Side-chain changes in a minibinder against a Streptomyces type III effector protein

The surface this binder covered on its target, a type III effector protein from Streptomyces, was mostly helical. Leucines and a phenylalanine lay among aspartates, arginines and histidines, with the target's N-terminus alongside. All structures and binding effects here were predicted by computation, and none was measured at the bench.

Target sequence: MTRPEALAAVLTDLRAHQVDPGPDGFFTALRHIDLLGHLALRFTADAHHLLSEEIPTTNPAQDALRSSRAAATIGRALAHYTQALPALTKVSDPASRTTINAQLEAIPHHSALRRHLDAAQRTLDEARIELTGAVPPLPTRKASADAKPPATPRPLHRRGL

Starting binder, 91 residues: SEEDDEALEEAIERLRRLLERAERRERELRAASSSSERRSKLAKAEFAVLRLRLWLEDAKEVRTRGSEIKRIVVVEADATLVAMGAILASI

Backbone model:
């Protein structure tokens, strides 16, 4: 298994499972943090290995730098995930839905949660590009057909449950 | 060292056995009737399968590496076995 394939598999999993308020969303966050921590460790170990004198590659120092940059970029995504946890905790508390005032007080936490998760996703897309040897900007990438922003969750939780 | 080689091979075998359990559980859950509970359990089984496959591949790759990295991978394997074992027991 190549490192780009491992990163792609993890990214596919991240996209298939969303971090929503509640215990299931906390499990998803735990799952994503665990998978990303694994990749960061793996890329760091690859860089260490490539800097060993016995590696018969064309440019091991450049490959080690690429792996190190990928690990650093994954680390930034991890920081976003952990920075999202306080907000996730606040919005997961049932008390945040008991009154209109509590719901209004939760709005900044919903926004912080979404902001950090979106930043983590964008950061991980950078890591994939970095690891695969940067695809040159081509005219065909000017099409924005799939550039829809994710729907912002409505801050209202007035389901009467 | 020979001790590190033996520890790595033991970790690989334990990871392989747990992966087989996770894959069996995933197949059972996919065959079950669809429900909210089944969907939640299936997500947990899928996570265990993916995580164990990634660790198993990395552990196999480390066979030809130095003792320091082998010791790191063995520690990671122990933590992974505990975490994934708990997930599989919960479903």
């Amino acid at each position: 298994m190549t490192r780009p394939e491992a990163l792609a598999a993890v990214l596919t999993d991240l996209r298939a499972h969303q971090v929503d308020p509640g215990p299931d969303g906390f499990f998803t966050a735990l799952r994503h943090i665990d998978l990303l921590g694994h990749l960061a460790l793996r890329f760091t170990a690859d860089a260490h290995h490539l800097l060993s004198e016995e590696i018969p590659t064309t440019n091991p120092a450049q490959d080690a730098l690429r792996s190190s940059r990928a690990a650093a970029t994954i680390g930034r995504a991890l920081a976003h995930y952990t920075q999202a946890l306080p907000a996730l905790t606040k919005v997961s508390d049932p008390a945040s839905r008991t009154t209109i005032n509590a719901q209004l007080e939760a709005i900044p936490h919903h926004s912080a949660l979404r902001r950090h998760l979106d930043a983590a996703q964008r950061t991980l897309d950078e890591a994939r590009i970095e690891l695969t040897g940067a695809v040159p900007p081509l005219p065909t990438r000017k099409a924005s057909a799939d550039a829809k922003p994710p729907a912002t969750p409505r801050p209202l939780h007035r389901r009467g449950l | 060292s020979e001790e590190d080689d033996e520890a790595l091979e033991e970790a690989i075998e334990r990871l392989r056995r747990l992966l087989e359990r996770a894959e069996r559980r995933e197949r059972e859950l996919r065959a079950a009737s669809s429900s909210s509970e089944r969907r939640s359990k299936l997500a947990k089984a899928e996570f265990a399968v993916l995580r164990l496959r990634l660790w198993l591949e990395d552990a196999k790759e480390v066979r030809t590496r130095g003792s320091e990295i082998k010791r790191i991978v063995v520690v990671e394997a122990d933590a992974t076995l505990v975490a994934m074992g708990a997930i599989l027991a919960s479903i």

The binder met the target mainly through its second helix. Each step was compared with the parent, meaning the best design up to that point, and mutations were carried forward only where I say so.

1. Carrying F47A/R65Y, the binder was predicted to be weaker than the parent. F47, on helix 2, had rested against target F27, R31, D34 and L35. R65, in the following loop, had touched target H49 while sitting near the like charges of target R3 and R42. The variant could not be placed reliably on the target, so its contacts were unknown, and neither mutation could be blamed alone.

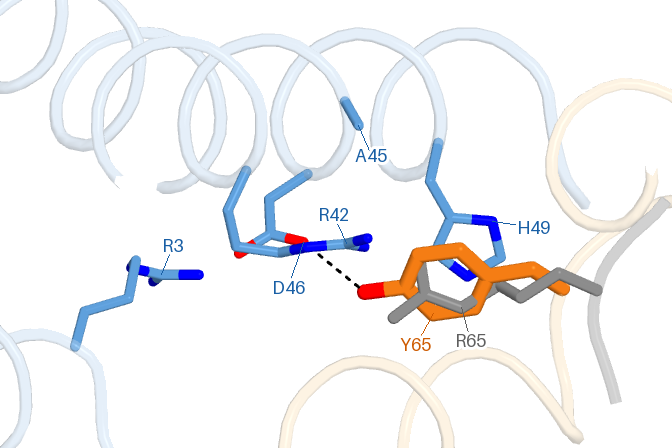
R65Y beside target R3, R42, A45, D46 and H49, with the old side chain in gray, the new one in orange and target residues in blue. Only one of the repeated predictions is pictured each time, with dashes for its possible hydrogen bonds; only those that persist from model to model count as bonds in the text.

2. Think of A43D/R51V/R65T as a downgrade to predicted binding. On helix 2, the backbone of A43 had hydrogen-bonded to target R31, and R51 had formed a salt bridge with target D34. Valine cannot keep that bridge, which was a plausible cost, but with three mutations and no trustworthy model of the complex, the cause stayed open.

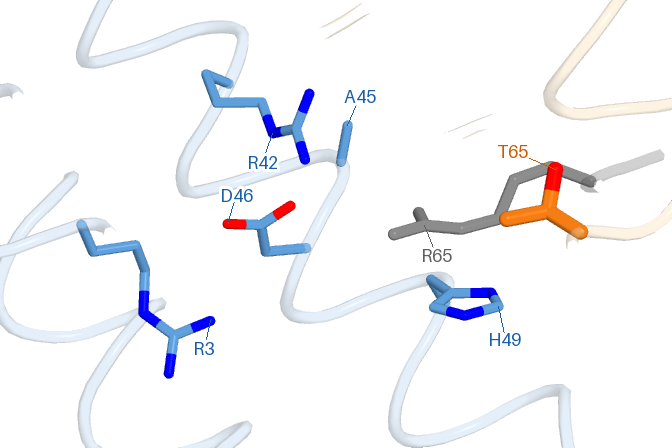
R65T with target R3, R42, A45, D46 and H49.

3. If F47E/I72Y was made, the binder was expected to bind worse. I72, on helix 3, had no consistent target contact, whereas the change at 47 swapped a ring for a carboxylate near target D34. Charge repulsion may have contributed, though no dependable bound structure emerged to confirm it.

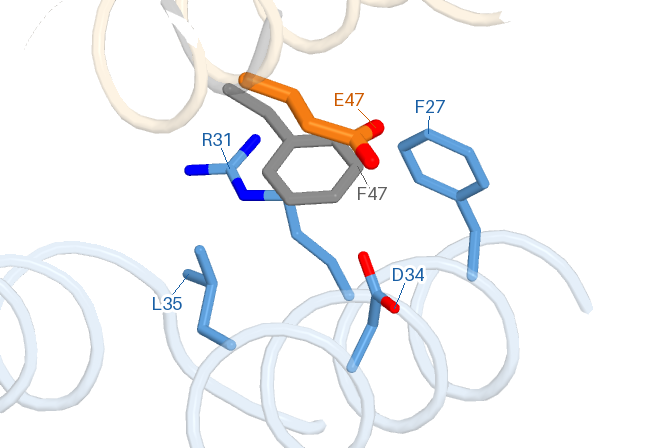
F47E with target F27, R31, D34 and L35.

4. The binder with A43E/F47Q was a weaker predicted hit than the parent. Both mutations put long polar side chains where nonpolar ones had sat next to target R31. The binding geometry was again uncertain, and their effects could not be separated.

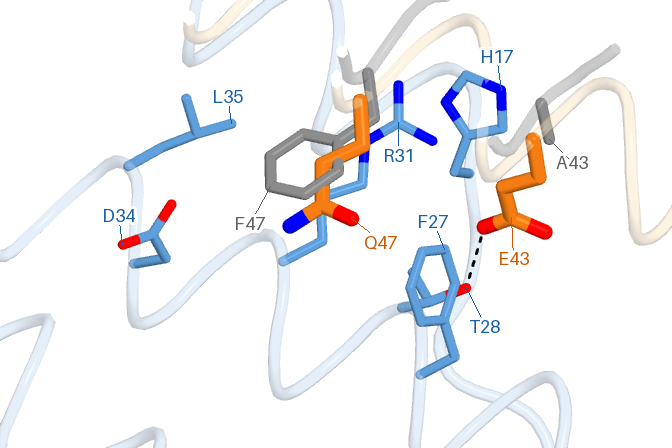
A43E and F47Q with target H17, F27, T28, R31, D34 and L35.

5. The D58W/T64G/R65Y variant was predicted to associate with the target far more readily, and it became the parent. D58, on helix 2, had hydrogen-bonded to target H38 and paired with target R42. W58 instead lay across target H38, L41, R42 and A45 and hydrogen-bonded to target D46. An indole offers a broad face plus an NH donor, which seemed to suit this mixed patch. Y65 also bonded to target D46 and kept the contact with target H49, while G64 only grazed that histidine. Binder E61 switched its salt bridge from target R3 to R42. This step alone could not apportion the credit.

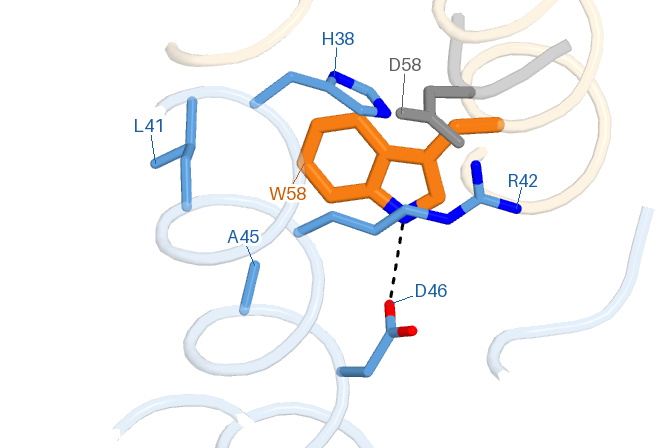
D58W with target H38, L41, R42, A45 and D46.

6. Bearing E46Y, the binder was modelled as binding less strongly. E46, on helix 2, had hydrogen-bonded to target H17, whereas the tyrosine merely brushed target R31. The ring apparently gave up a useful polar contact for little in return, even though binder E61 gained a bond to the backbone of target M1.

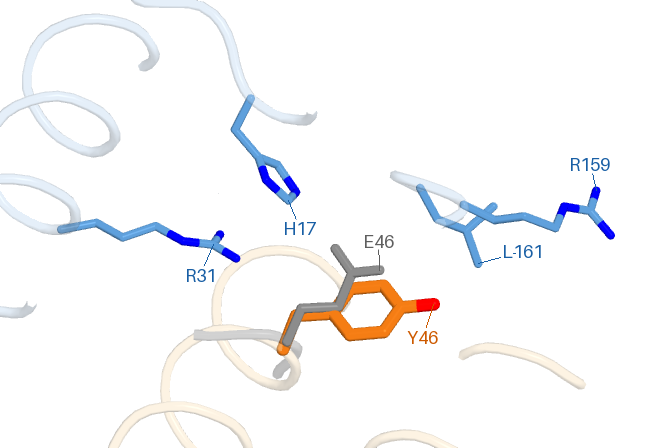
E46Y with target H17, R31, R159 and L161.

7. Carrying W58E, the binder was predicted to be far weaker than the parent, and it had no well-defined placement on the target. Glutamate could neither cover the patch around target L41 as the indole had nor donate a hydrogen bond to target D46. This suggested that the tryptophan had supplied much of the gain in step 5.

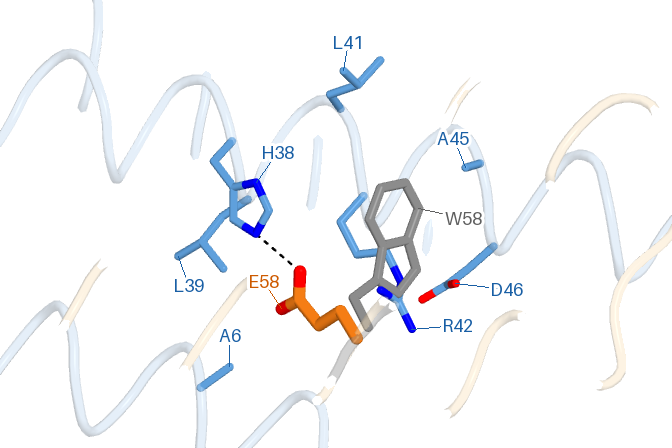
W58E with target H38, L41, R42, A45 and D46.

8. Think of A43N/F47A as an upgrade to computed binding, and one that was carried forward. N43 kept the backbone bond to target R31, added side-chain hydrogen bonds to target T28 and R31, and leaned on target F27. A47 still touched target F27 and R31 but no longer reached D34 or L35. Elsewhere, binder S40 bonded to target D24, binder R51 met target L35, and binder I87 met target F27. F47A had been part of a losing pair in step 1, so either its effect depended on context or the asparagine outweighed its cost.

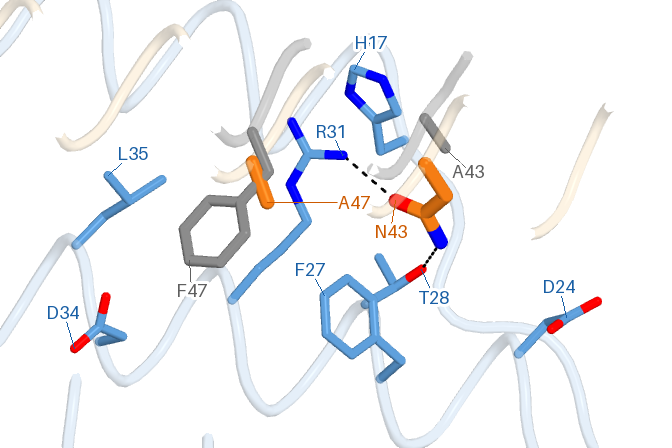
A43N and F47A with target D24, F27, T28, R31, D34 and L35.

9. If E46D/A47K/E68K was made, the binder was expected to bind far worse. The shorter side chain at binder position 46 lost its hydrogen bond and only skimmed target H17 and R31. K47 reached target D34 but also brought a positive charge against target R31. Position 68, on helix 3, made no lasting contact before or after, so the other two mutations were the likelier causes.

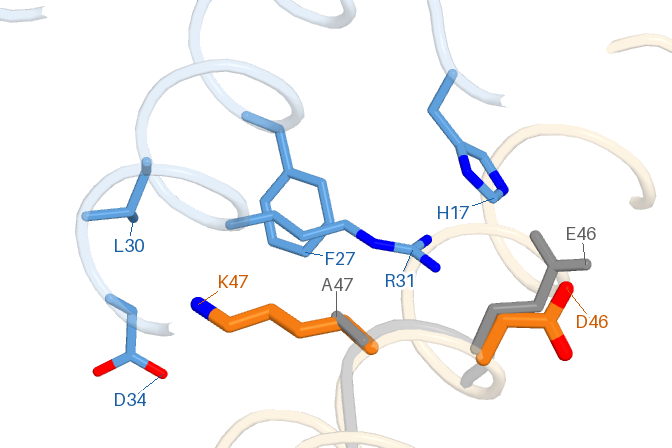
E46D and A47K with target H17, F27, L30, R31 and D34.

10. The binder with N43K was a far weaker predicted hit than the parent. Lysine retained only the backbone bond to target R31, losing the side-chain bonds to target T28 and R31 and the contact with target F27. Binder S40 and E46 also lost their bonds to target D24 and H17. A compact amide that both donates and accepts hydrogen bonds presumably fitted beside an arginine much better than a long cation did.

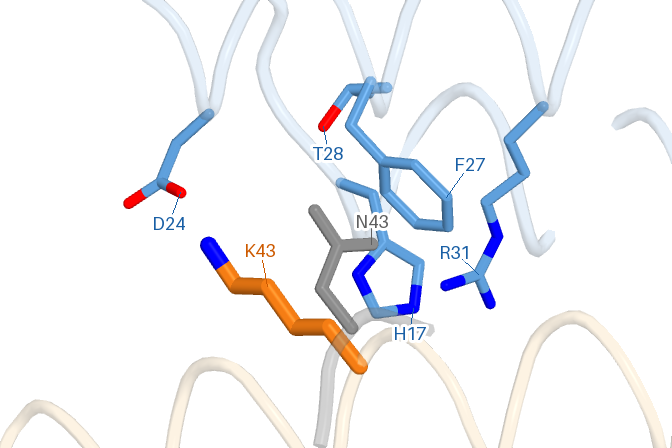
N43K with target H17, D24, F27, T28 and R31.

11. The W55N variant was predicted to associate more readily and took over as parent. W55, on helix 2, had hydrogen-bonded to target H38 and pressed against target H38 and L41, while N55 hardly reached the histidine. Other binder residues filled in: R51 met target H38, E76 hydrogen-bonded to it, and I72 settled against target L41. My reading is that the bulky ring had kept its neighbours, including those on helix 3, from the target.

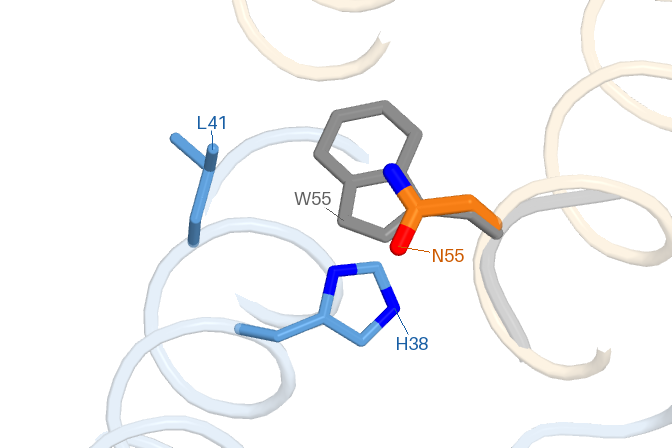
W55N with target H38 and L41.

12. Bearing L50F, the binder was computed to bind less strongly. L50, in the middle of helix 2, had sat against target D13 and L35, and phenylalanine added target A9 and V10. However, binder N43 lost its contact with target F27, its bond to target T28 and its backbone bond to target R31. The larger ring may have nudged the helix out of position.

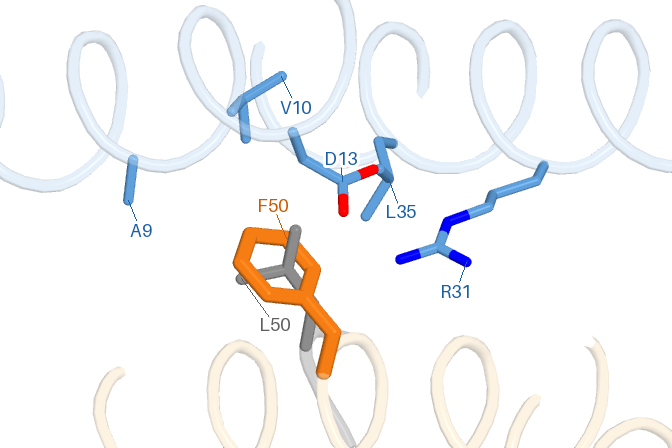
L50F with target A9, V10, D13, R31 and L35.

13. Carrying Y65R, the binder was predicted to be about as strong as the parent, which stayed in place. Arginine kept the contact with target H49 but lost those with target D46, and binder I69 and I72 came off target H48 and L41. New interactions may have compensated, including a salt bridge from binder E46 to target R31 and a bond from binder N43 to the backbone of target D24.

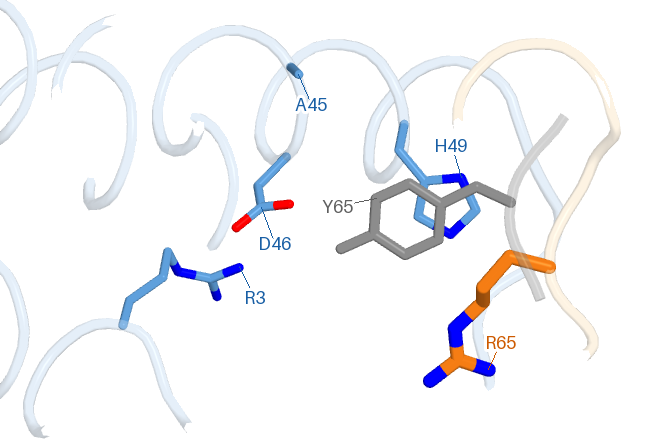
Y65R with target R3, A45, D46 and H49.

14. Think of E46Y/Y65N as a large downgrade to modelled binding. Y46 lay against target H17 without the glutamate's hydrogen bond, and N65 bonded to target H49 instead of target D46. Binder N43 also lost its backbone bond to target R31, and binder W58 its bond to target D46. Step 6 made E46Y the natural suspect, although the pair could not prove it.

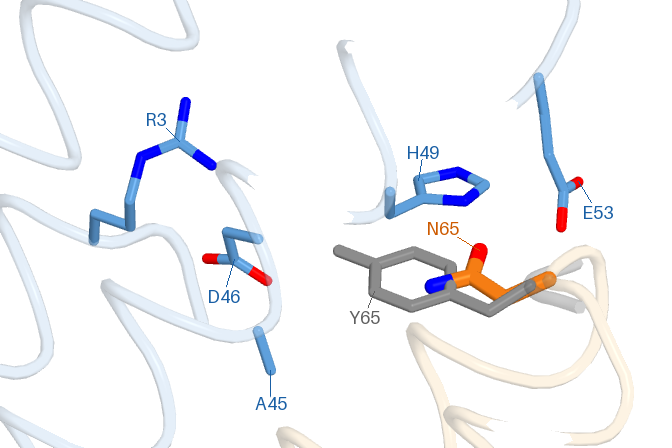
Y65N with target R3, A45, D46, H49 and E53.

15. If Y65N was made alone, the binder was expected to bind about equally well, and the parent was retained. N65 again touched and hydrogen-bonded to target H49, while binder E46 gained a salt bridge to target R31. The tyrosine's bond to target D46 therefore looked dispensable, and the loss in step 14 probably came from E46Y, perhaps amplified by the combination.

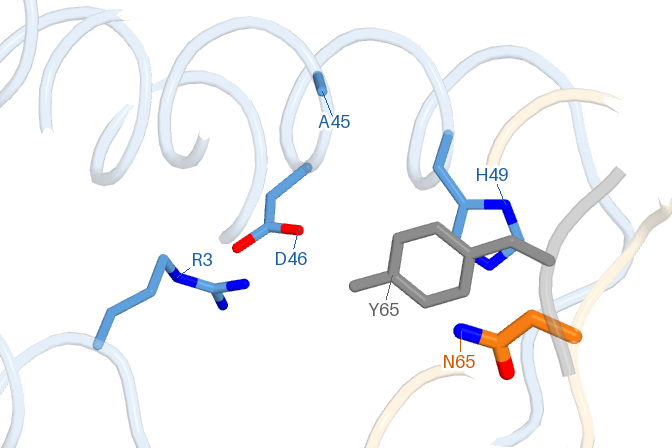
Y65N with target R3, A45, D46 and H49.

16. The binder with R51L was a far weaker predicted hit than the parent. R51 had formed a salt bridge with target D34 and lain along target L35 and H38. Leucine touched target D34 and L35 but offered the aspartate no countercharge, and binder E76 lost its bond to target H38. Nonpolar contact seemed a poor substitute for arginine's charge and reach.

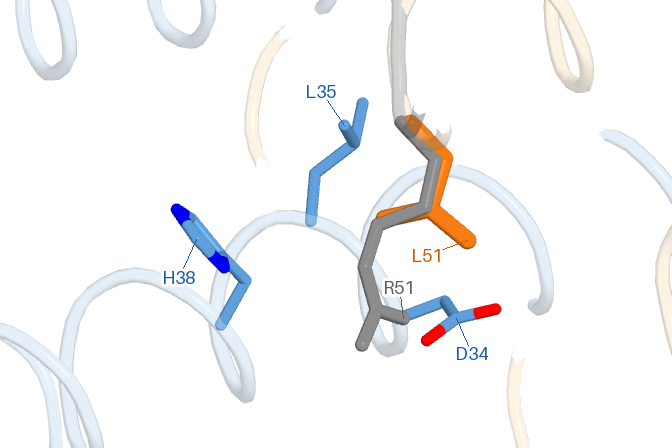
R51L with target D34, L35 and H38.

17. The R51F/R53K/L54F variant was predicted to associate far less readily than the parent. F51, like the leucine, touched target D34 and L35 without a salt bridge, and K53 lost the arginine's contact with target M1. F54, also on helix 2, traded target A6 for A9, V10 and L35. Meanwhile, binder N43, E46 and W58 lost their bonds to target T28, H17 and D46, respectively. The missing salt bridge fitted step 16, but the other mutations may have added to the damage.

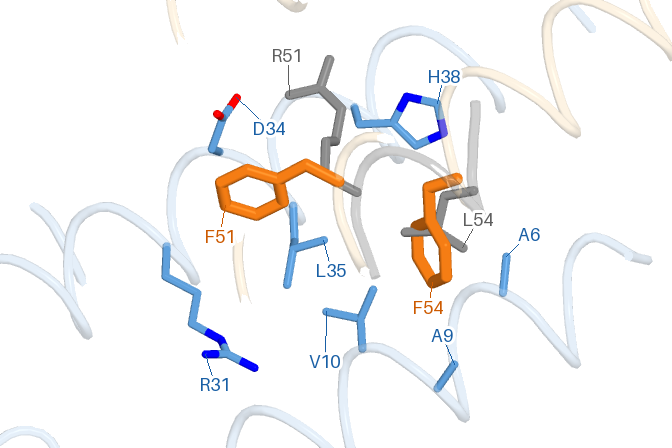
R51F and L54F with target A6, A9, V10, D34, L35 and H38.

The best design overall was the one from step 11. It differed from the start by A43N/F47A/W55N/D58W/T64G/R65Y and was predicted to bind far better, with a confidently modelled interface.

Final sequence: SEEDDEALEEAIERLRRLLERAERRERELRAASSSSERRSKLNKAEAAVLRLRLNLEWAKEVRGYGSEIKRIVVVEADATLVAMGAILASI

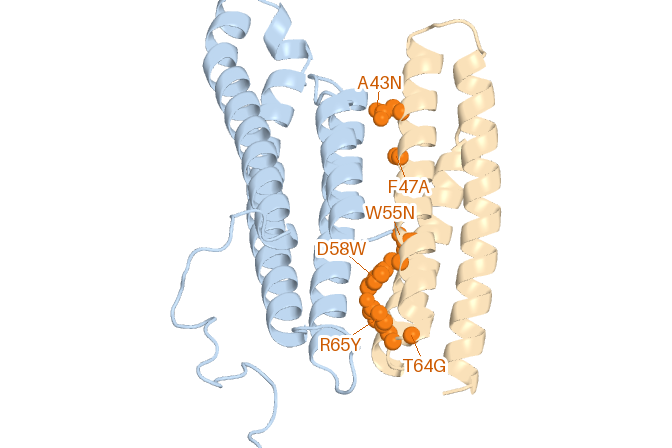
The whole final complex, with the target in pale blue, the binder in pale orange and the side chains that differ from the start as orange spheres.

For this target, the predictions favored a binder whose second helix carried three main anchors: a compact amide at 43 to bond with target T28 and R31, an arginine at 51 to pair with target D34, and a tryptophan at 58 to cover the patch from target H38 to D46. They also favored glutamate at 46, facing target H17, and leucine over phenylalanine at 50. Alanine served at 47 when paired with N43, and asparagine beat tryptophan at 55, apparently by letting helix 3 engage target H38 and L41. Binder position 65 was tolerant, accepting tyrosine, arginine or asparagine about equally.

The changes to avoid, by the same predictions, were lysine at 43, tyrosine at 46, a nonpolar residue at 51 and an acid at 58. Extra aromatic bulk in the middle of helix 2 also deserved caution, because its added local contacts came with lost hydrogen bonds elsewhere in the interface.